Fitting a nanobody to a bacterial transcriptional regulator

The surface this nanobody covers runs from one face of a helix, through a loop, and onto neighboring strands, mixing hydrophobic side chains with acidic ones and exposed backbone. It belongs to a transcriptional regulator from Alphaproteobacteria, possibly a single domain of the protein.

Target sequence: MAAETNDLSDRALSIFSFAAYHHLISGQPISSVVRRDGSGHRADPEGAAEVESRGLATLSDDEITFTEPGVAFVEQVVAAIRQATGR

Starting nanobody: QVQLVESGGGLVQAGGSLRLSCAASGSISNSYLMGWYRQAPGKQRELVAAIYSTGYISYADSVKGRFTISRDNAKNTVYLQMNSLKPGDTAVYYCNLRQNINGEEERYWGQGTQVTVSS

Predicted structure:
Amino acid sequence: MAAETNDLSDRALSIFSFAAYHHLISGQPISSVVRRDGSGHRADPEGAAEVESRGLATLSDDEITFTEPGVAFVEQVVAAIRQATGR
Amino acid sequence: QVQLVESGGGLVQAGGSLRLSCAASGSISNSYLMGWYRQAPGKQRELVAAIYSTGYISYADSVKGRFTISRDNAKNTVYLQMNSLKPGDTAVYYCNLRQNINGEEERYWGQGTQVTVSS
């Protein structure tokens, strides 16, 4: 299964955006997120399925675990956010 | 290499409380996510509560409002305060710690602590 990031939907990007948030605030790279928090945040199920189908993550009932290409894409999203400010 | 040791489990009557602790052998400040999972006999392990290094917290729907996760980086310890316990909370509770090392997920697990809630 080849990893592909071209033309990812906004629903898929929401999952990477949540991961990027944690990286930016903590300064620590992450390689997984919780799918449901019971408090209001929930990974979009269509987005999660798309991310898995592209080889960017594997899914369990509770978790999205990024593959090596998926982690690399989280890093690209972080870099792009920083770039928007000249960083 | 991180070793995790859970404590605080036991037998309690429904409506009671327990406080679980998870002591890590090293600093937890570099772990992006820590959590508690549980597994009842014949069931799959399920996430109970997780706390990100950012302070963001996730709870399973079944424990929301009754359980509170917290962490103390100075003591390298994660806690789970469990209130209003129900027989359905009976399980072995496991502490979990996650790190990203060179782009790869690393997970460390404790041995588990038994929680038994009698009616």

Numbering is sequential along each chain, with no antibody scheme. Every structure and outcome here is computed, so a model's score for the interface, rather than an experiment, settles each comparison. Mutations are always in the nanobody, and each mutant is compared with the parent, the best design so far.

What does Tyr32Asp + Arg98Lys do? The pair is predicted to be severely damaging. In the parent, CDR1's Tyr32 hydrogen-bonds to target Ser31 and Ser32, while CDR3's Arg98 forms a salt bridge with target Glu63. Shorter side chains might strain these links, but the model finds no reliable placement for the mutant.

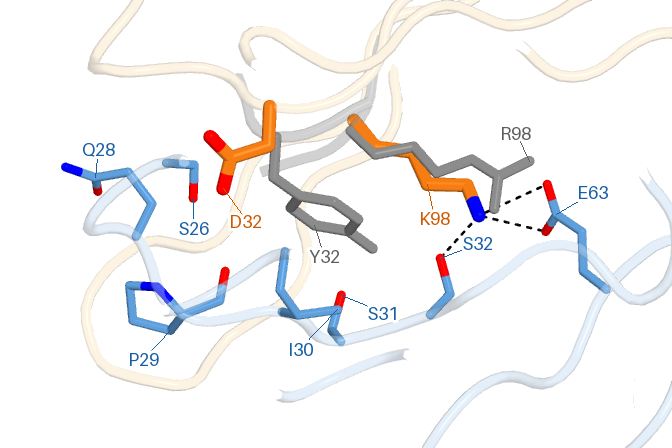
Tyr32Asp and Arg98Lys near target Ser31, Ser32 and Glu63, with old side chains gray, new ones orange and target residues blue. The close-ups each come from a single predicted structure, whose polar contacts are dashed; a bond that most other predictions lack is treated as absent in the text.

How does Asn30Phe + Arg107Tyr fare? It scores far below the parent, with no dependable structure. Asn30 only grazes the target, but CDR3's Arg107 bonds to target Glu63 and Thr65, and tyrosine cannot supply its charge.

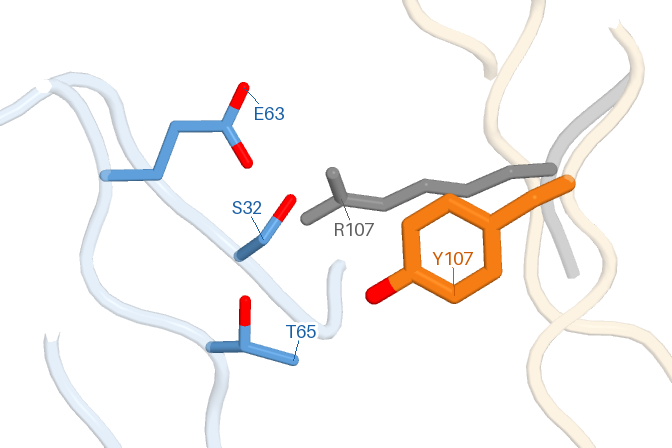
Arg107Tyr, overlaid on the parent's pose, near target Glu63 and Thr65.

What about Ser29Val + Asn30Asp + Tyr56Trp + Arg98Gln? This mutant is far inferior by the score. In CDR2, Trp56 still lies against target Phe18 and His22 and adds Tyr21, but loses tyrosine's hydrogen bond to target Asp37. Neutral Gln98 gives up the Glu63 salt bridge. These losses may outweigh Asp30's new backbone bond to target Gln28.

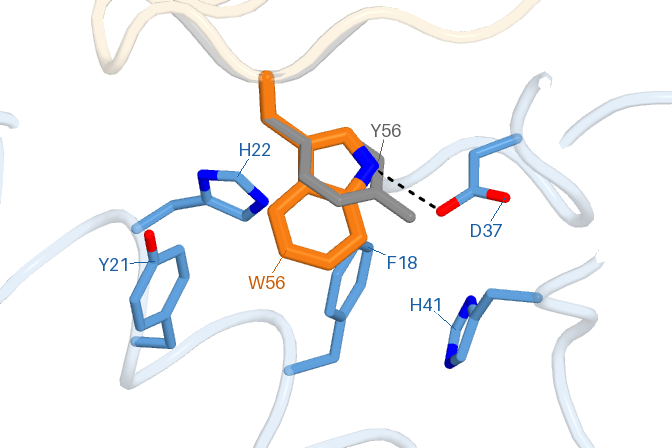
Tyr56Trp among target Phe18, Tyr21, His22 and Asp37.

Where does Asn30Arg + Leu33Val + Tyr56Asp + Arg107Ile land? Far below the parent, and its placement is uncertain. Asp56 would put a negative charge beside target Asp37, and Ile107 cannot pair with target Glu63. Either could contribute.

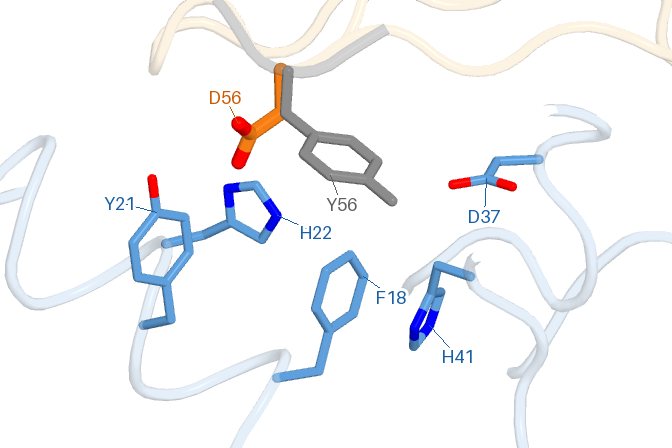
Tyr56Asp, overlaid on the parent's pose, near target Phe18, His22 and Asp37.

How does the model judge Asn30Met + Tyr56Ile + Tyr59Ser + Arg107Lys? It predicts heavy damage and settles on no convincing complex. Lys107 keeps the positive charge, but Ile56 has neither the ring that covers target Phe18 and His22 nor the hydroxyl that reaches Asp37.

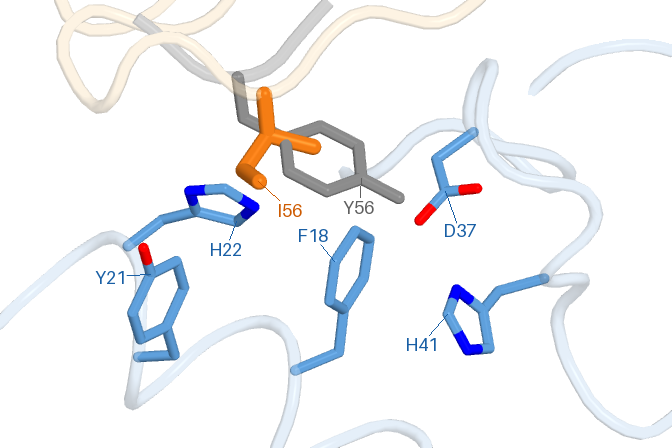
Tyr56Ile near target Phe18, His22 and Asp37.

And Tyr56Ser + Arg107Tyr? This pair also scores far lower, without a trustworthy pose. Serine has a hydroxyl but probably too little reach to replace Tyr56, though the lost charge at 107 is another suspect.

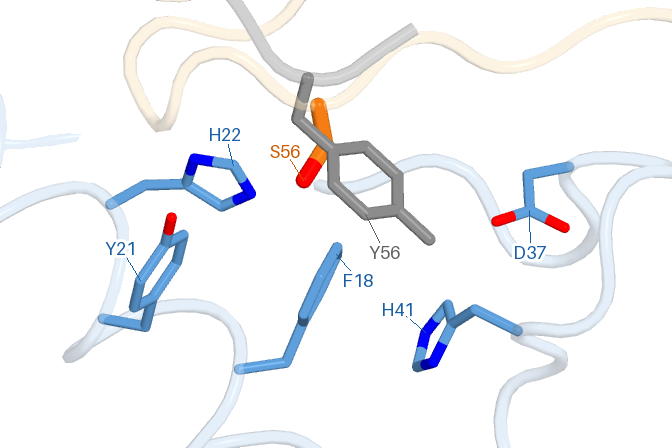
Tyr56Ser, overlaid on the parent's pose, near target Phe18, His22 and Asp37.

What comes of Asn30Gly + Ser31Ala + Ser53Ala + Thr54Ser? The set is predicted to be advantageous and becomes the parent. In CDR2, Ser54 preserves threonine's hydrogen bond to target His22 and its packing on Ile25. Nanobody residues 29 and 53 lose hydrogen bonds to target Gln28, while Tyr32 gains packing on target Ser32. Smaller side chains may let the loops settle closer, but no single mutation can be credited.

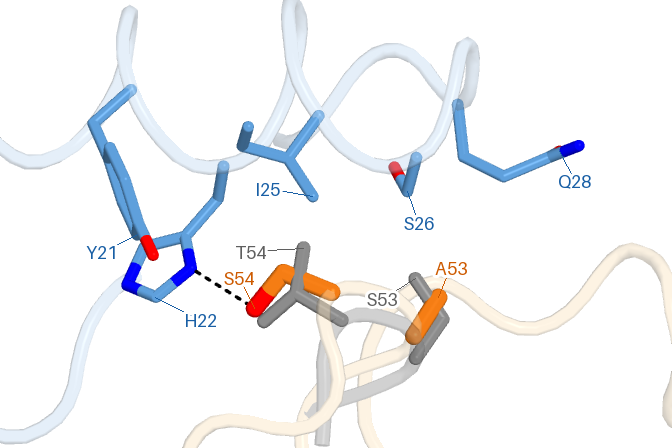
Thr54Ser and Ser53Ala beside target His22, Ile25, Ser26 and Gln28.

What happens with Asn100Arg + Arg107Met? It is predicted to be tolerated, scoring about level, and the parent stays. Where CDR3's Asn100 touches only target Pro29, arginine also reaches Ile30, Ser31 and Val71 and forms a salt bridge with Glu68. Met107, however, loses hold of the target, and Tyr32 sheds hydrogen bonds. Gains and losses plausibly cancel.

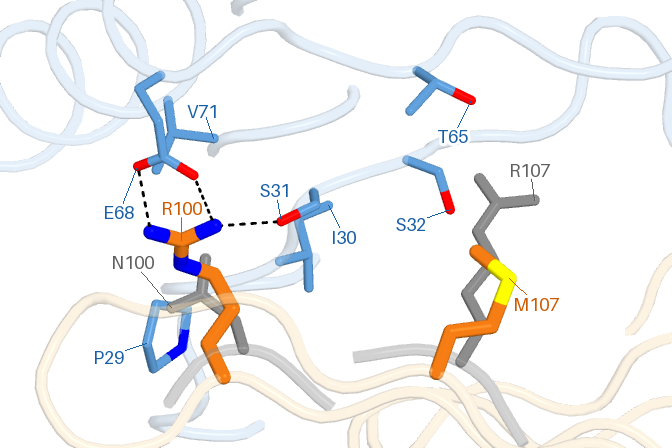
Asn100Arg and Arg107Met with target Pro29, Ile30, Thr65, Glu68 and Val71.

How does Arg98Tyr + Gly103Arg compare? It is much inferior by the score. Tyr98 hydrogen-bonds to target Glu63 but offers no charge, and Arg103 finds no lasting partner. The nanobody's Tyr32 and Glu105 also lose hydrogen bonds to target Ser31. As with glutamine, a neutral residue at 98 seems a poor substitute.

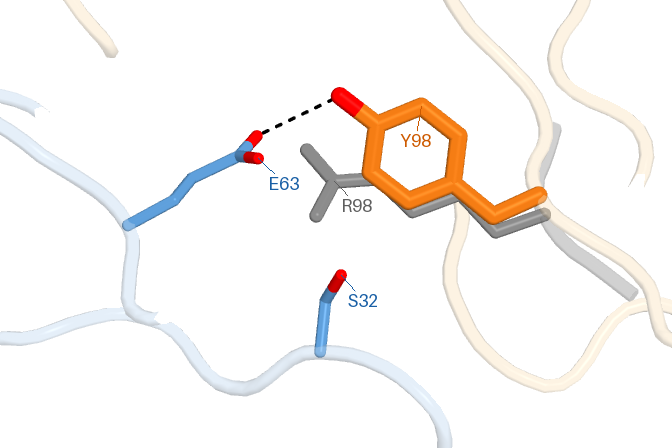
Arg98Tyr beside target Ser32 and Glu63.

What is the effect of Ala53Pro + Ser58Asn + Tyr59Phe + Asn100Leu? The mutant scores far below the parent and cannot be placed with confidence. Proline could distort CDR2, and asparagine could crowd the spot where Ser58 meets target Arg36 and Asp37, but the contacts identify no cause.

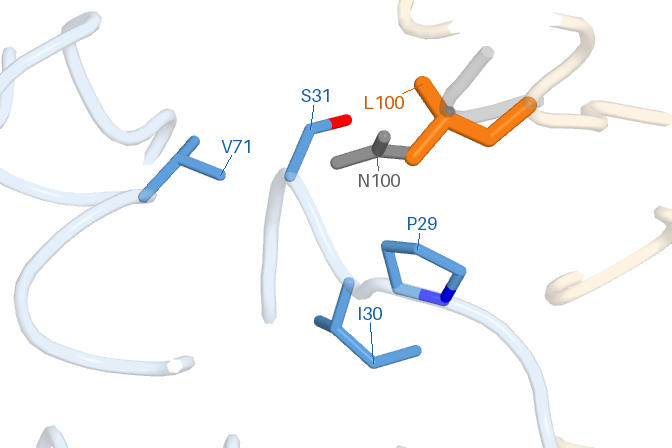
Asn100Leu near target Pro29, Ile30, Ser31 and Val71.

What does the model make of Arg98Lys + Gln99Tyr + Asn100Val + Glu105Pro? It scores above the parent, and all four CDR3 mutations carry forward. Lys98 keeps the salt bridge to target Glu63 while dropping the bond to Ser32. Val100 extends its packing from target Pro29 to Ile30 and Ser31, a largely nonpolar patch that should suit valine. Pro105 rests on target Ser31 without glutamate's hydrogen bond, and Tyr99 makes no stable contact.

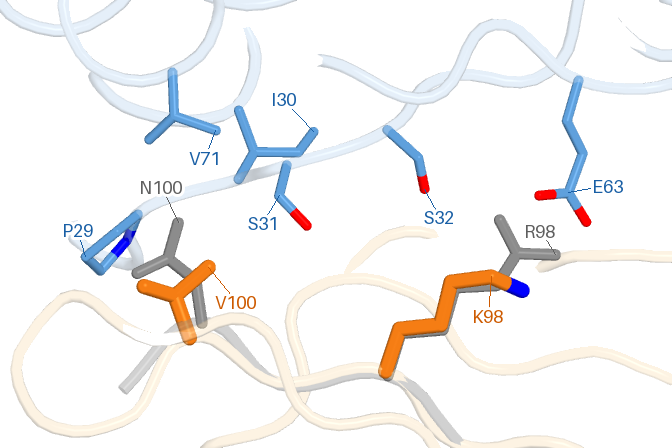
Asn100Val and Arg98Lys with target Pro29, Ile30, Ser31 and Glu63.

How about Ser29Thr + Tyr52His + Ser54Thr + Lys98Gln? The predicted damage is large, and no reliable complex emerges. CDR2's Tyr52 nestles among target Phe18, His22, Ile30, Val33 and Val34 and hydrogen-bonds to the Val34 backbone. Histidine probably fills that space less well, and Gln98 again removes a charge.

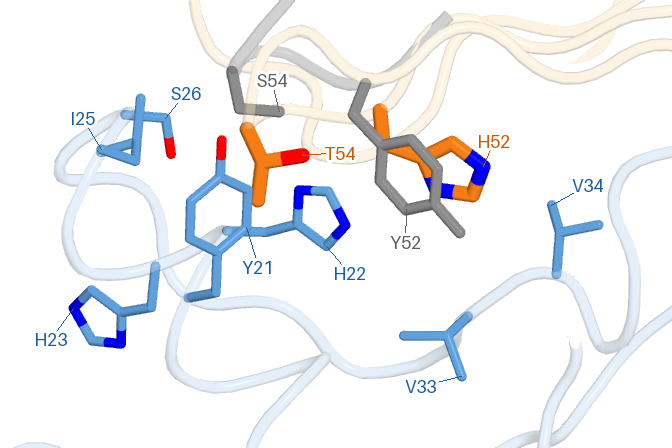
Tyr52His and Ser54Thr, overlaid on the parent's pose, near target His22, Ile25 and Val34.

Where does Gly30Val + Ser54Pro + Tyr59Ile + Pro105Ile fall? Far beneath the parent, with its pose in doubt. Proline lacks the hydroxyl that serine and threonine both offer target His22, and may bend the loop, though the other mutations could share the blame.

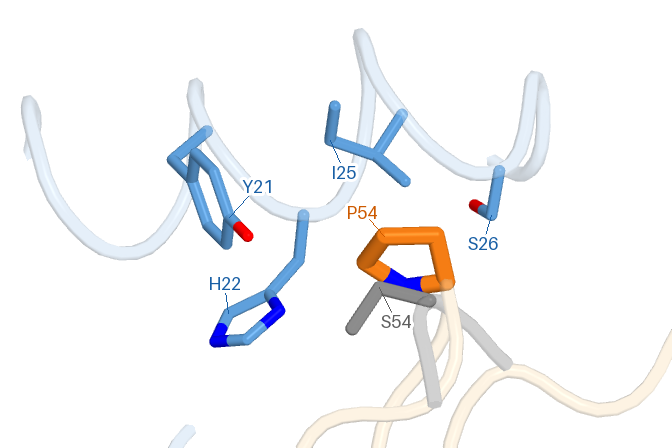
Ser54Pro, overlaid on the parent's pose, near target His22 and Ile25.

What follows from Tyr32Gly + Tyr52Arg? The pair is far inferior by the score and yields no credible placement. Glycine removes the side chain lying along target Pro29 to Ser32, while arginine would push a charge into Tyr52's largely hydrophobic surroundings.

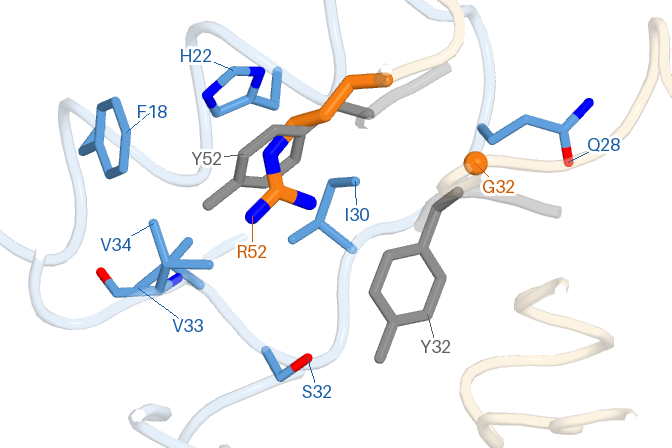
Tyr52Arg and Tyr32Gly near target Phe18, His22, Ile30 and Val34.

How does Ser58Ala + Gly103Arg do? It is superior by the score and becomes the parent. Ser58 by now only packs on target Asp37, and alanine adds hydrophobic contact with Val34. Nearby, Tyr56 regains packing on Asp37 and Tyr59 gains a backbone-to-backbone bond with it. Arg103 still has no steady partner, so Ala58 is the likelier contributor, although it is never tested alone.

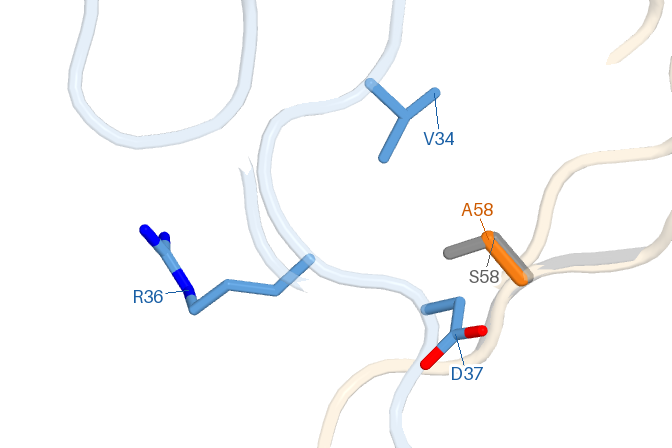
Ser58Ala beside target Val34, Arg36 and Asp37.

What does Tyr32Asp + Tyr59His bring? It is predicted to be advantageous, and both mutations are kept. Asp32 gives up target Pro29 and Ser32 but packs on Ile30 and hydrogen-bonds to Ser31. His59 retains the backbone bond to target Asp37, losing the one to Gly38. Val100 now reaches target Val71, while Tyr52 leaves Phe18 and Ile30. These shifts do not clearly explain the gain. Asp32 and Lys98 scored very poorly together in the starting design, so their effect evidently depends on the residues around them.

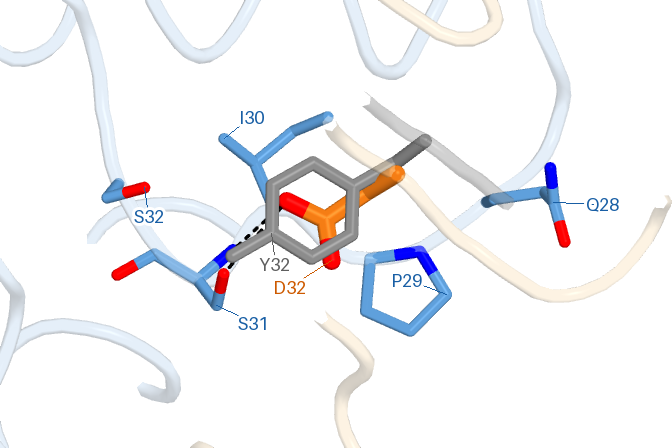
Tyr32Asp alongside target Pro29, Ile30, Ser31 and Ser32.

And what of Asp32Glu + Tyr52Leu? It scores far below the parent. Glu32 keeps aspartate's contacts and adds a bond to the backbone of target Ser32. Leu52, however, holds only target His22, losing Val33, Val34 and the backbone hydrogen bond. That loss is the likelier cause, and new polar contacts elsewhere do not make up the difference.

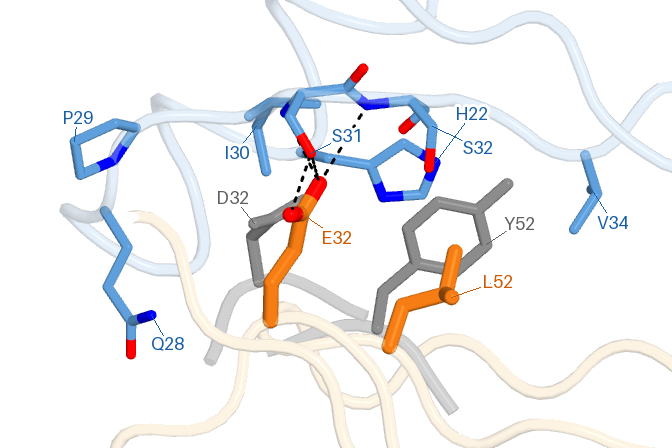
Asp32Glu and Tyr52Leu with target His22, Ile30, Ser31 and Val34.

The best design overall is the parent produced by Tyr32Asp + Tyr59His. It scores far above the starting nanobody, and its interface is predicted with confidence.

Final nanobody: QVQLVESGGGLVQAGGSLRLSCAASGSISGADLMGWYRQAPGKQRELVAAIYASGYIAHADSVKGRFTISRDNAKNTVYLQMNSLKPGDTAVYYCNLKYVINREPERYWGQGTQVTVSS

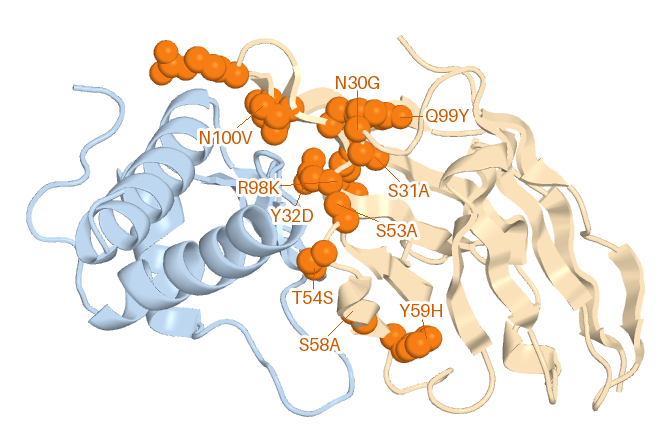
The final complex, with the target pale blue, the nanobody pale orange and side chains that differ from the start as orange spheres.

So what does this target want? The predictions favor tyrosines at nanobody positions 52 and 56, with rings against the helix around target His22 and hydrogen bonds to the Val34 backbone and Asp37. They favor a small hydroxyl side chain at 54, facing His22, and a positive residue at 98, facing Glu63. Alanine at 58 and valine at 100 suit the hydrophobic spots at target Val34 and around Pro29, Ile30 and Val71. Position 32 needs to reach target Ile30 and Ser31, with tyrosine or, in the right setting, aspartate. Framework Tyr37, Leu47 and Lys64 also contact the target but are never varied.

The predictions argue against replacing Tyr52 or Tyr56, neutralizing 98, or putting proline at 53 or 54. Arg107, which ends up bonded to target Thr65, is worth keeping, since its loss is tolerated only alongside Arg100. Because mutations always arrive in groups, each of these preferences remains an inference.